# Mutating a nanobody against a bacterial nucleotidyltransferase domain protein

The target is a bacterial protein containing a polymerase beta nucleotidyltransferase domain. Its site spans two helices and nearby loops, mixing charged and hydrophobic side chains. The binder is a 119-residue nanobody. All structures and outcomes here are computed, so read every effect on binding as a prediction, not a measurement.

Target sequence: MNFGLTDMQLDEIIKIISQFDEIESALFFGSRAMNNHKEASDVDIALKGHRVSIDISNKVHSLLEETNLPFFFDVLNYNTLNNEELKYQIDRQGIQFYTNHN

Starting nanobody: QVQLQESGGGLVQSGGSLRLSCAASRNISSFVSMGWYRQAPGNQRELVASIIDSGLIDYVDSVKGRFTISRDIAENTVYLQMNSLNPEDTAVYYCKGITMERRILDHYWGKGTQVTVSS

This is the structural model for those sequences.
């Protein structure tokens, strides 16, 4: 099942993320992973990769917002998270949807 | 099997223009994404411009307004028009194509073409 997304919607997210070699994997977290449904963004994405910078996560966010996808997006850089509770949530409840193929 | 071949690189004075071409060995409409990357000496390879099959285009900020990515499906070719070149654009430019089938992504790289911008 595609996390409440159609196949085409998930594919478009994957296409955007795959443009950046720095991104080694991506996970959904937050409301779609935890049944949190009120005022959260519709789609919460964590990016993993030792070369993922704030510039890359901001660019991914901008591209996602430029699509016709009917969601709000949050995009976080996992490597630079300071919030240990959020990092633990992603580690325990995050659902990987993209990996850079080796 | 996919092959990508770049051409159009060379030496140009600051303020000049070049047009890079990337010829593909298979129908470019079958790629979910095509793009241009560059690598300067001592730096990591970076995305310069990309176009995905939905038509969404991205440029790195330093080339916005100066570079234009386009494709010609009939000629099976992706282009990068580079205007107002400056020495910081000096790099090897690589064409990249991405295919996706059942969420399996395959990445294809060209051999690269050198662009050198003299001051």
């Amino acid at each position: 099942m595609n996390f409440g997304l159609t196949d085409m919607q998930l594919d478009e997210i994957i296409k955007i993320i795959s443009q950046f070699d720095e991104i080694e994997s991506a996970l959904f977290f937050g409301s779609r992973a935890m049944n949190n449904h009120k005022e959260a963004s519709d789609v919460d994405i964590a990016l993993k990769g030792h070369r993922v910078s704030i510039d890359i996560s901001n660019k991914v966010h901008s591209l996602l917002e430029e699509t016709n996808l009917p969601f709000f997006f949050d995009v976080l850089n996992y490597n630079t998270l300071n919030n240990e509770e959020l990092k633990y949530q992603i580690d325990r409840q995050g659902i990987q949807f993209y990996t850079n193929h080796n | 099997q996919v092959q990508l071949q770049e051409s159009g690189g060379g030496l140009v004075q600051s303020g000049g223009s070049l047009r890079l071409s990337c010829a593909a060995s298979r129908n470019i409409s079958s790629f979910v994404s095509m793009g241009w990357y560059r690598q300067a000496p001592g730096n990591q390879r970076e995305l310069v411009a990309s176009i995905i099959d939905s038509g969404l285009i991205d440029y790195v900020d330093s080339v916005k307004g100066r570079f234009t990515i386009s494709r010609d499906i009939a000629e099976n070719t992706v282009y990068l028009q580079m205007n107002s070149l400056n020495p910081e654009d000096t790099a090897v430019y690589y064409c990249k194509g991405i295919t996706m089938e059942r969420r399996i992504l395959d990445h294809y790289w060209g051999k690269g073409t050198q662009v050198t911008v003299s001051s």

Numbering is sequential along each chain, with no antibody scheme applied. The nanobody's CDR1 and CDR3 meet the target helix that carries Asp7 to Gln19, while CDR2 reaches across to the helix bearing Lys59 and Leu63. Each trial is built on and compared with the reference, the best design so far, which is initially the starting nanobody.

1. With L56D, the binder is predicted to bind the target far less tightly. In the reference, CDR2's Leu56 rests against the target's Ile16 and Leu63. The mutant has no reliable pose to inspect, but a carboxylate would probably be costly to bury against these aliphatic side chains. Leucine stays.

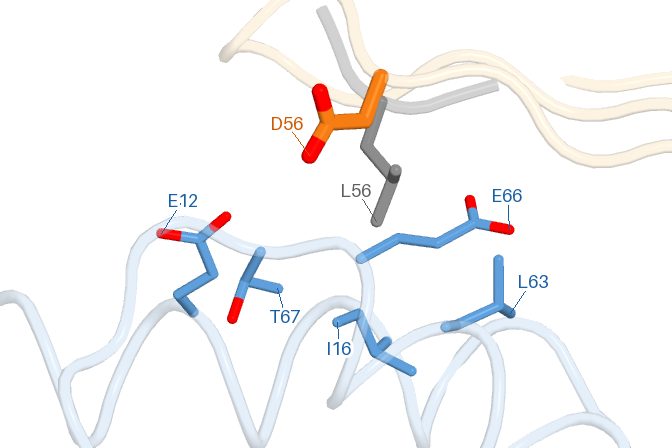
L56D laid onto the reference pose near target Ile16 and Leu63, with the old side chain gray, the new one orange and target residues blue. Each close-up shows one of several predicted models, with close polar atoms joined by dashes; a bond that most other predictions lack is treated as absent in the text.

2. Should V32P be adopted, the target is expected to be held much more weakly. Val32 in CDR1 lies against the target's Lys15, and with proline the complex cannot be placed with confidence. Proline removes a backbone NH and restricts the chain, which may distort the loop. The reference is unchanged.

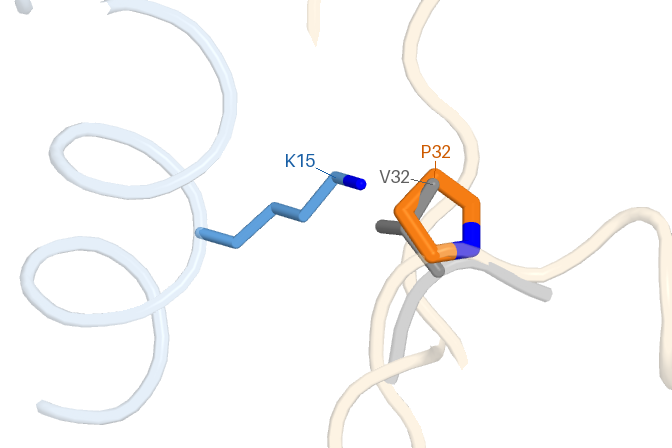
V32P beside the target's Lys15.

3. The model says R102E greatly weakens the interface. Arg102 in CDR3 has no lasting contact with the target and the mutant's pose is uncertain, so contacts cannot explain this. Possibly a negative charge is unwelcome on a loop that approaches the target's Asp7 and Asp11. The mutation is dropped.

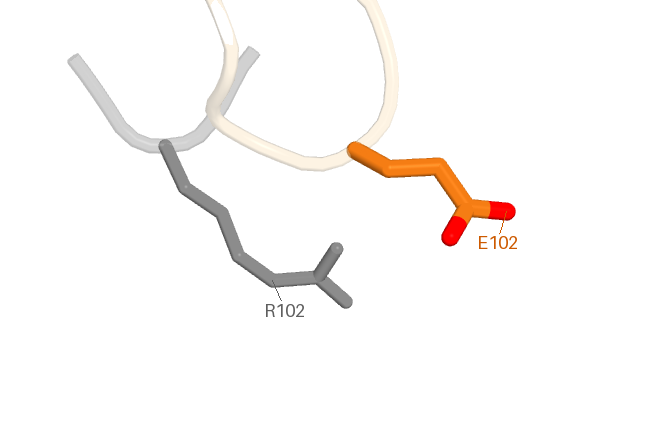
R102E laid onto the reference pose, with no target residue near enough to draw.

4. Swapped into the reference, I98P severely impairs predicted binding. Ile98 in CDR3 sits against the target's Ser18, whereas the mutant finds no convincing pose. I suspect that proline disturbs the backbone near the base of the loop, which would matter more than this small contact. Ile98 remains.

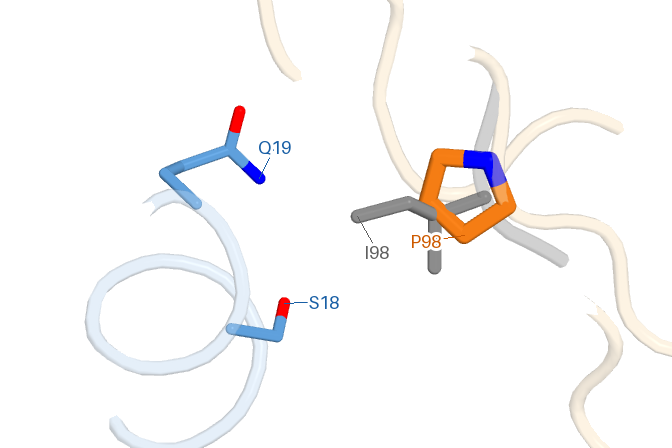
I98P laid onto the reference pose near the target's Ser18 and Gln19.

5. With V32S/I52T, the modeled binder appears to bind less tightly. Val32 in CDR1 and Ile52 in CDR2 lean on the target's Lys15 and Gln19, respectively, and the double mutant has no dependable pose. Both mutations trade hydrocarbon surface for a hydroxyl, plausibly loosening the packing, but their effects cannot be separated. Neither is kept.

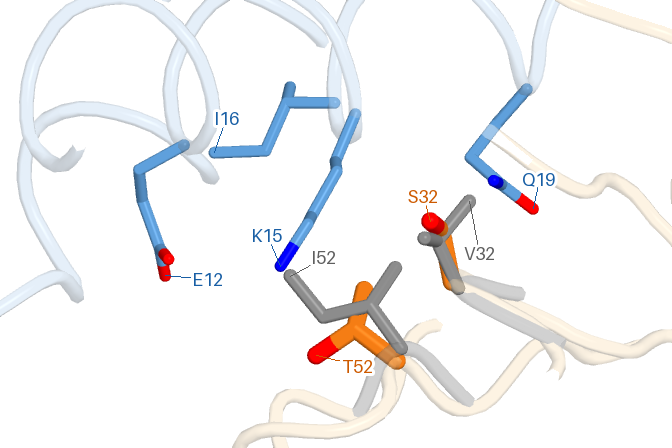
V32S/I52T near the target's Glu12, Lys15, Ile16 and Gln19.

6. Should R103Y be adopted, the predicted hold on the target becomes far weaker. Arg103 in CDR3 forms salt bridges with the target's Asp7 and Asp11, hydrogen bonds to the Asp7 backbone, and lies against Leu10 and Asp11. The mutant's placement is unresolved. Tyrosine offers bulk but no positive charge for this acidic patch, which likely explains the loss. Arginine stays.

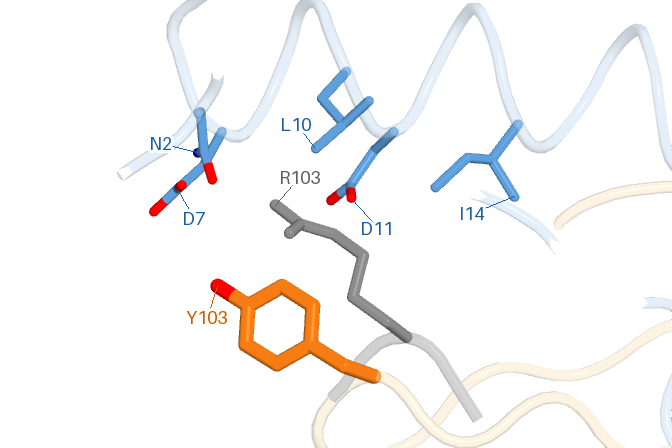
R103Y laid onto the reference pose near the target's Asp7, Leu10 and Asp11.

7. The model says S33K weakens the interface drastically. Ser33 in CDR1 hydrogen bonds to the target's Gln19, as does the binder's Ser50, while the binder's Tyr37 engages that glutamine's backbone. No trustworthy pose emerges with lysine, which is probably too long for this crowded spot and would add positive charge near the target's Lys15. Serine is retained.

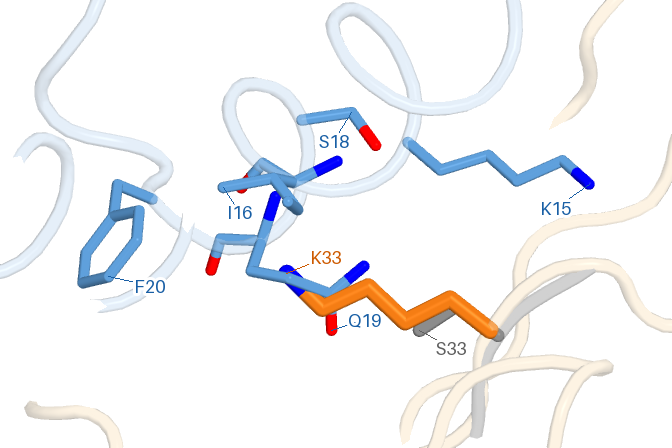
S33K laid onto the reference pose near the target's Lys15, Gln19 and Phe20.

8. Introduced into the reference, D58N boosts predicted binding. Asp58 in CDR2 lies against the target's Lys59 and Leu63 and forms a salt bridge with that lysine. Asparagine keeps the packing and gives up the bridge. My reading is that stripping water from a carboxylate beside the leucine costs more than the ion pair returns. This design becomes the reference.

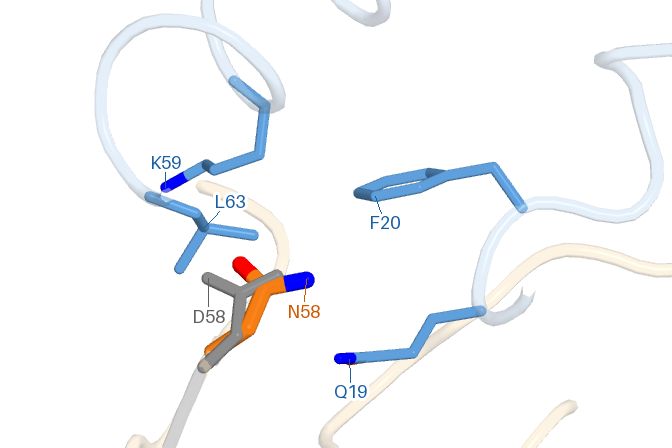
D58N among the target's Gln19, Phe20, Lys59 and Leu63.

9. With I57T, the binder appears in the model to bind less tightly. Isoleucine and threonine at this CDR2 position both only graze the target's Leu63, so the contacts offer no explanation. The isoleucine may instead help support the loop itself. It stays in place.

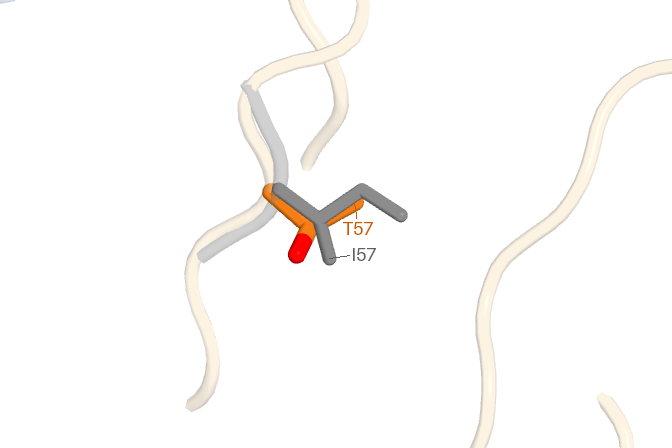
I57T, with no target residue close enough to draw.

10. Should L56K be adopted, the target is predicted to be held far more weakly. The binder's Leu56 now touches the target's Ile16, Leu63 and Glu66. Lysine could in principle pair with the glutamate, yet no credible pose results. Charges of either sign have now fared badly here, suggesting that the position needs a hydrophobic side chain. Leucine is kept.

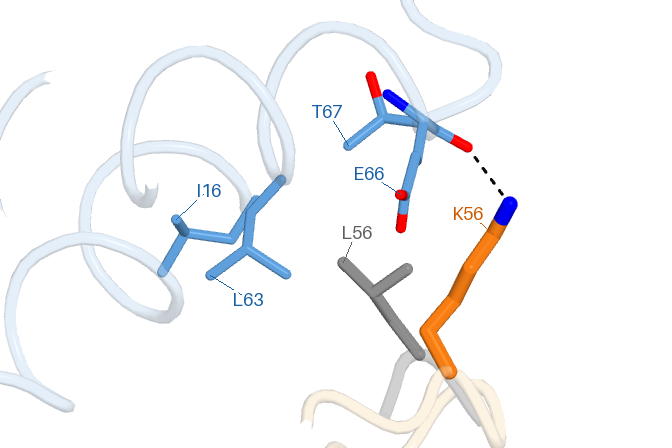
L56K near the target's Ile16, Leu63 and Glu66.

11. The model says N58I/R102G greatly strengthens the interface. Where the binder's Asn58 met the target's Lys59 and Leu63, Ile58 meets Gln19 and Leu63. Position 102 makes no steady contact as arginine or glycine. The surroundings also shift: the binder's Ile52 gains packing against the target's Lys15 and Ile16, and its Ser33 recovers the starting hydrogen bond to Gln19. The binder's Leu56 leaves Leu63 and Glu66, and its Lys64 no longer sits close to the target's like-charged Lys59. Better hydrophobic packing is a plausible cause, but glycine may also relax CDR3, so neither mutation can take the credit alone. Both enter the reference.

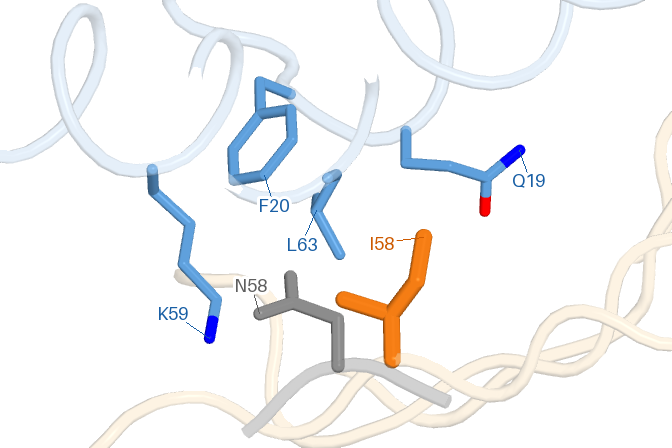
N58I among the target's Gln19, Phe20, Lys59 and Leu63.

12. Placed in the reference, M100H sharply impairs predicted binding. Met100 in CDR3 lies along the target's Asp11 and Lys15, while histidine makes no persistent contact. The binder also loses the hydrogen bonds from Ser54 to target Glu12 and from Arg103 to the target's Asp7 backbone, along with Leu105's packing on target Tyr98. A rigid, polar ring seems unable to follow the helix as flexible methionine does. Met100 stays.

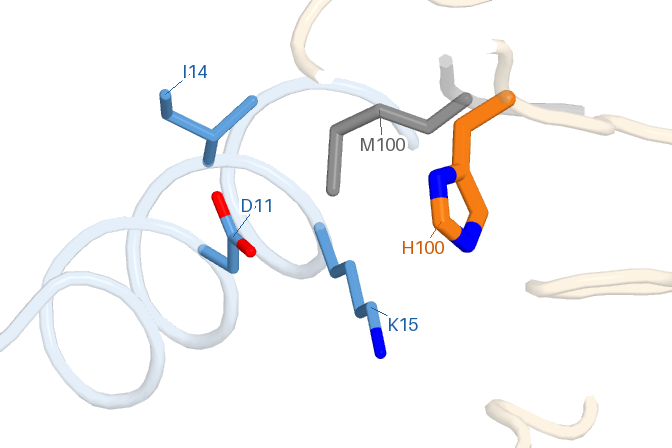
M100H near the target's Asp11, Ile14 and Lys15.

13. With Y59M/R103G, the binder is predicted to bind much less tightly. Methionine preserves the backbone hydrogen bond from CDR2 position 59 to the target's Lys59. Glycine, however, forfeits everything Arg103 did at the target's Asp7, Leu10 and Asp11, and the binder's Ser54 loses its bond to Glu12. Given trial 6, the missing arginine is the likelier cause, though Y59M is not tested alone. Both are discarded.

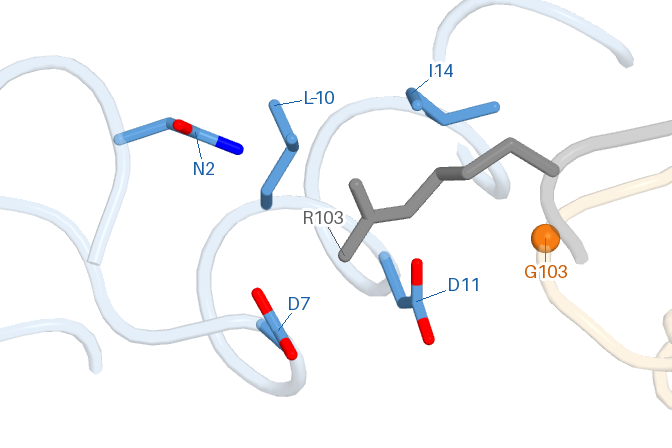
R103G near the target's Asp7, Leu10 and Asp11.

14. Should D53E/Y59G be adopted, the computed hold on the target weakens greatly. In CDR2, Glu53 retains Asp53's salt bridge to the target's Lys15 and escapes its closeness to the like-charged Glu12. But Gly59 only brushes the target's Lys59, without Tyr59's backbone hydrogen bond, and the binder's Ser54 again lets go of Glu12. Glycine may loosen the backbone, or the longer acid may displace the loop. The reference stands.

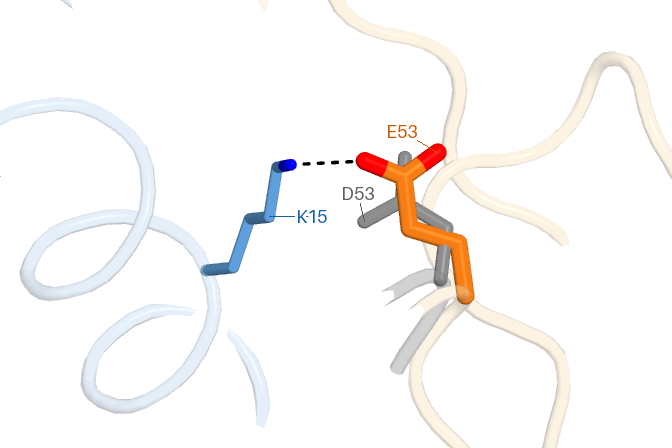
D53E beside the target's Lys15.

15. The model says V32P, tried now on the improved reference, weakens the interface. This time the complex holds a pose, and the binder's Pro32 lies against the target's Lys15 just as valine does. The contacts therefore do not explain the loss, and backbone strain in CDR1 remains a reasonable guess. Valine stays.

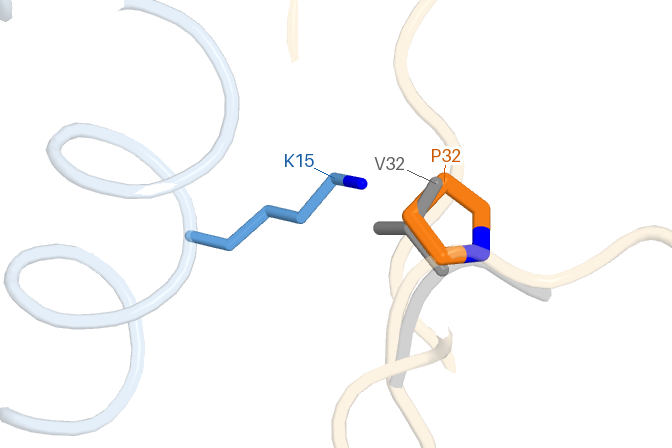
V32P next to the target's Lys15.

16. Swapped into the reference, M100L impairs predicted binding. Leucine keeps methionine's packing on the target's Asp11 and Lys15, and the binder's Leu105 gains a contact with Ser18, but Arg103 loses its hydrogen bond to the target's Asp7 backbone. That bond also disappears with histidine, so unbranched methionine may best let CDR3 settle against the helix. The mutation is not kept.

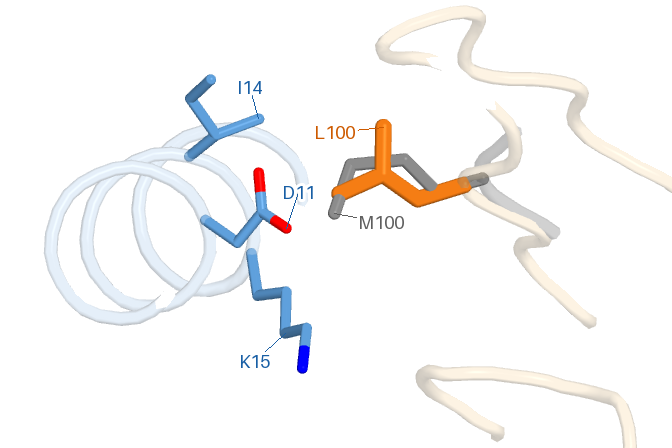
M100L near the target's Asp11, Ile14 and Lys15.

17. With I98T, the binder is predicted to bind about as tightly as before. Threonine gives up the contact between the binder's Ile98 and the target's Ser18, apparently at little cost. This supports the idea that proline's effect in trial 4 came through the backbone. With nothing gained, the reference keeps isoleucine.

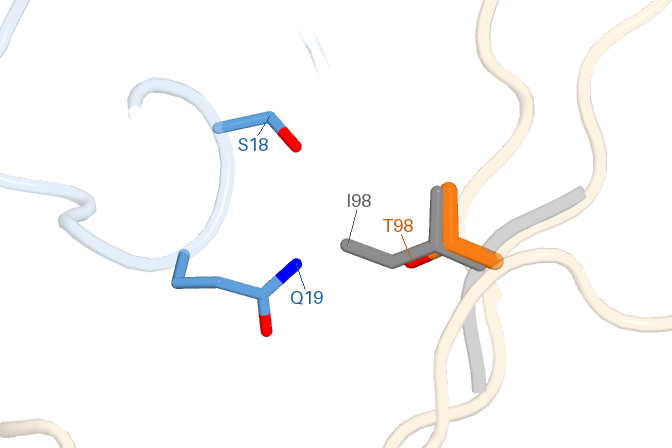
I98T near the target's Ser18 and Gln19.

18. Should I52T/E101P be adopted, the target is expected to be held far more weakly. The binder's Ile52 fits against the target's Lys15, Ile16 and Gln19, and threonine keeps none of this. CDR3 position 101 has no stable contact before or after, but the binder's Arg103 loses its bond to the Asp7 backbone while picking up the target's Ile14. Lost packing and a proline-altered loop could both contribute. Neither mutation is adopted.

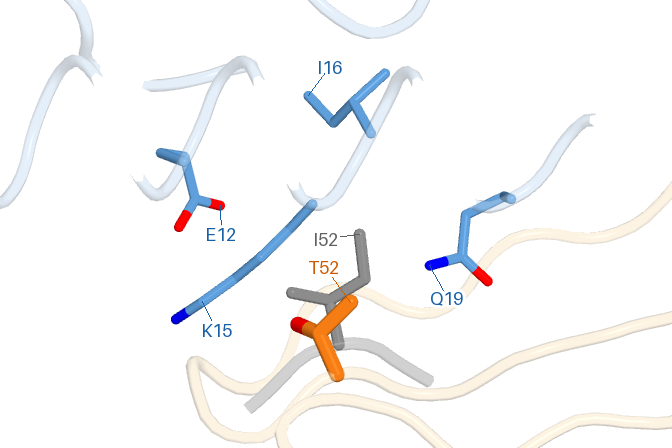
I52T near the target's Glu12, Lys15, Ile16 and Gln19.

The best design overall comes from trial 11 and differs from the start by D58I/R102G. Its interface is modeled with confidence, and its predicted binding is far better than the starting nanobody's.

Final nanobody: QVQLQESGGGLVQSGGSLRLSCAASRNISSFVSMGWYRQAPGNQRELVASIIDSGLIIYVDSVKGRFTISRDIAENTVYLQMNSLNPEDTAVYYCKGITMEGRILDHYWGKGTQVTVSS

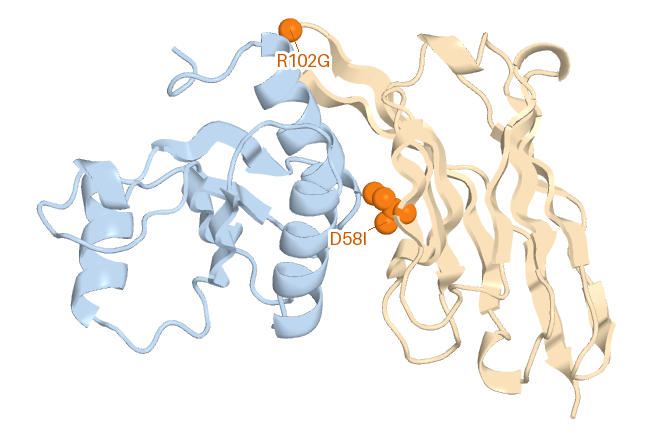
The final complex, with the target pale blue, the binder pale orange and the side chains that differ from the start as orange spheres.

For this target, the predictions favor a hydrophobic CDR2 face with polar anchors around it. Binder Ile52, Leu56 and Ile58 cover the target's Ile16 and Leu63 and the flanks of Lys15 and Gln19. Position 58 does better uncharged, even at the price of a salt bridge. In CDR3, the predictions favor Arg103 against the target's Asp7 and Asp11, and flexible Met100 along the same helix. In CDR1, they favor Val32 against the target's Lys15 and a small hydrogen-bonding Ser33 at Gln19.

The best design also keeps salt bridges from binder Asp53, Asp61 and Lys96 to target Lys15, Lys59 and Asp21, respectively, and a backbone hydrogen bond from binder Tyr59 to target Lys59, though no trial isolates their value. Binder position 98 tolerates threonine, and 102 accepts glycine alongside Ile58. The modeled results argue against a charge at binder position 56, lysine at 33, threonine at 57, glutamate at 102, proline at 32 or 98, histidine or leucine at 100, and giving up Arg103.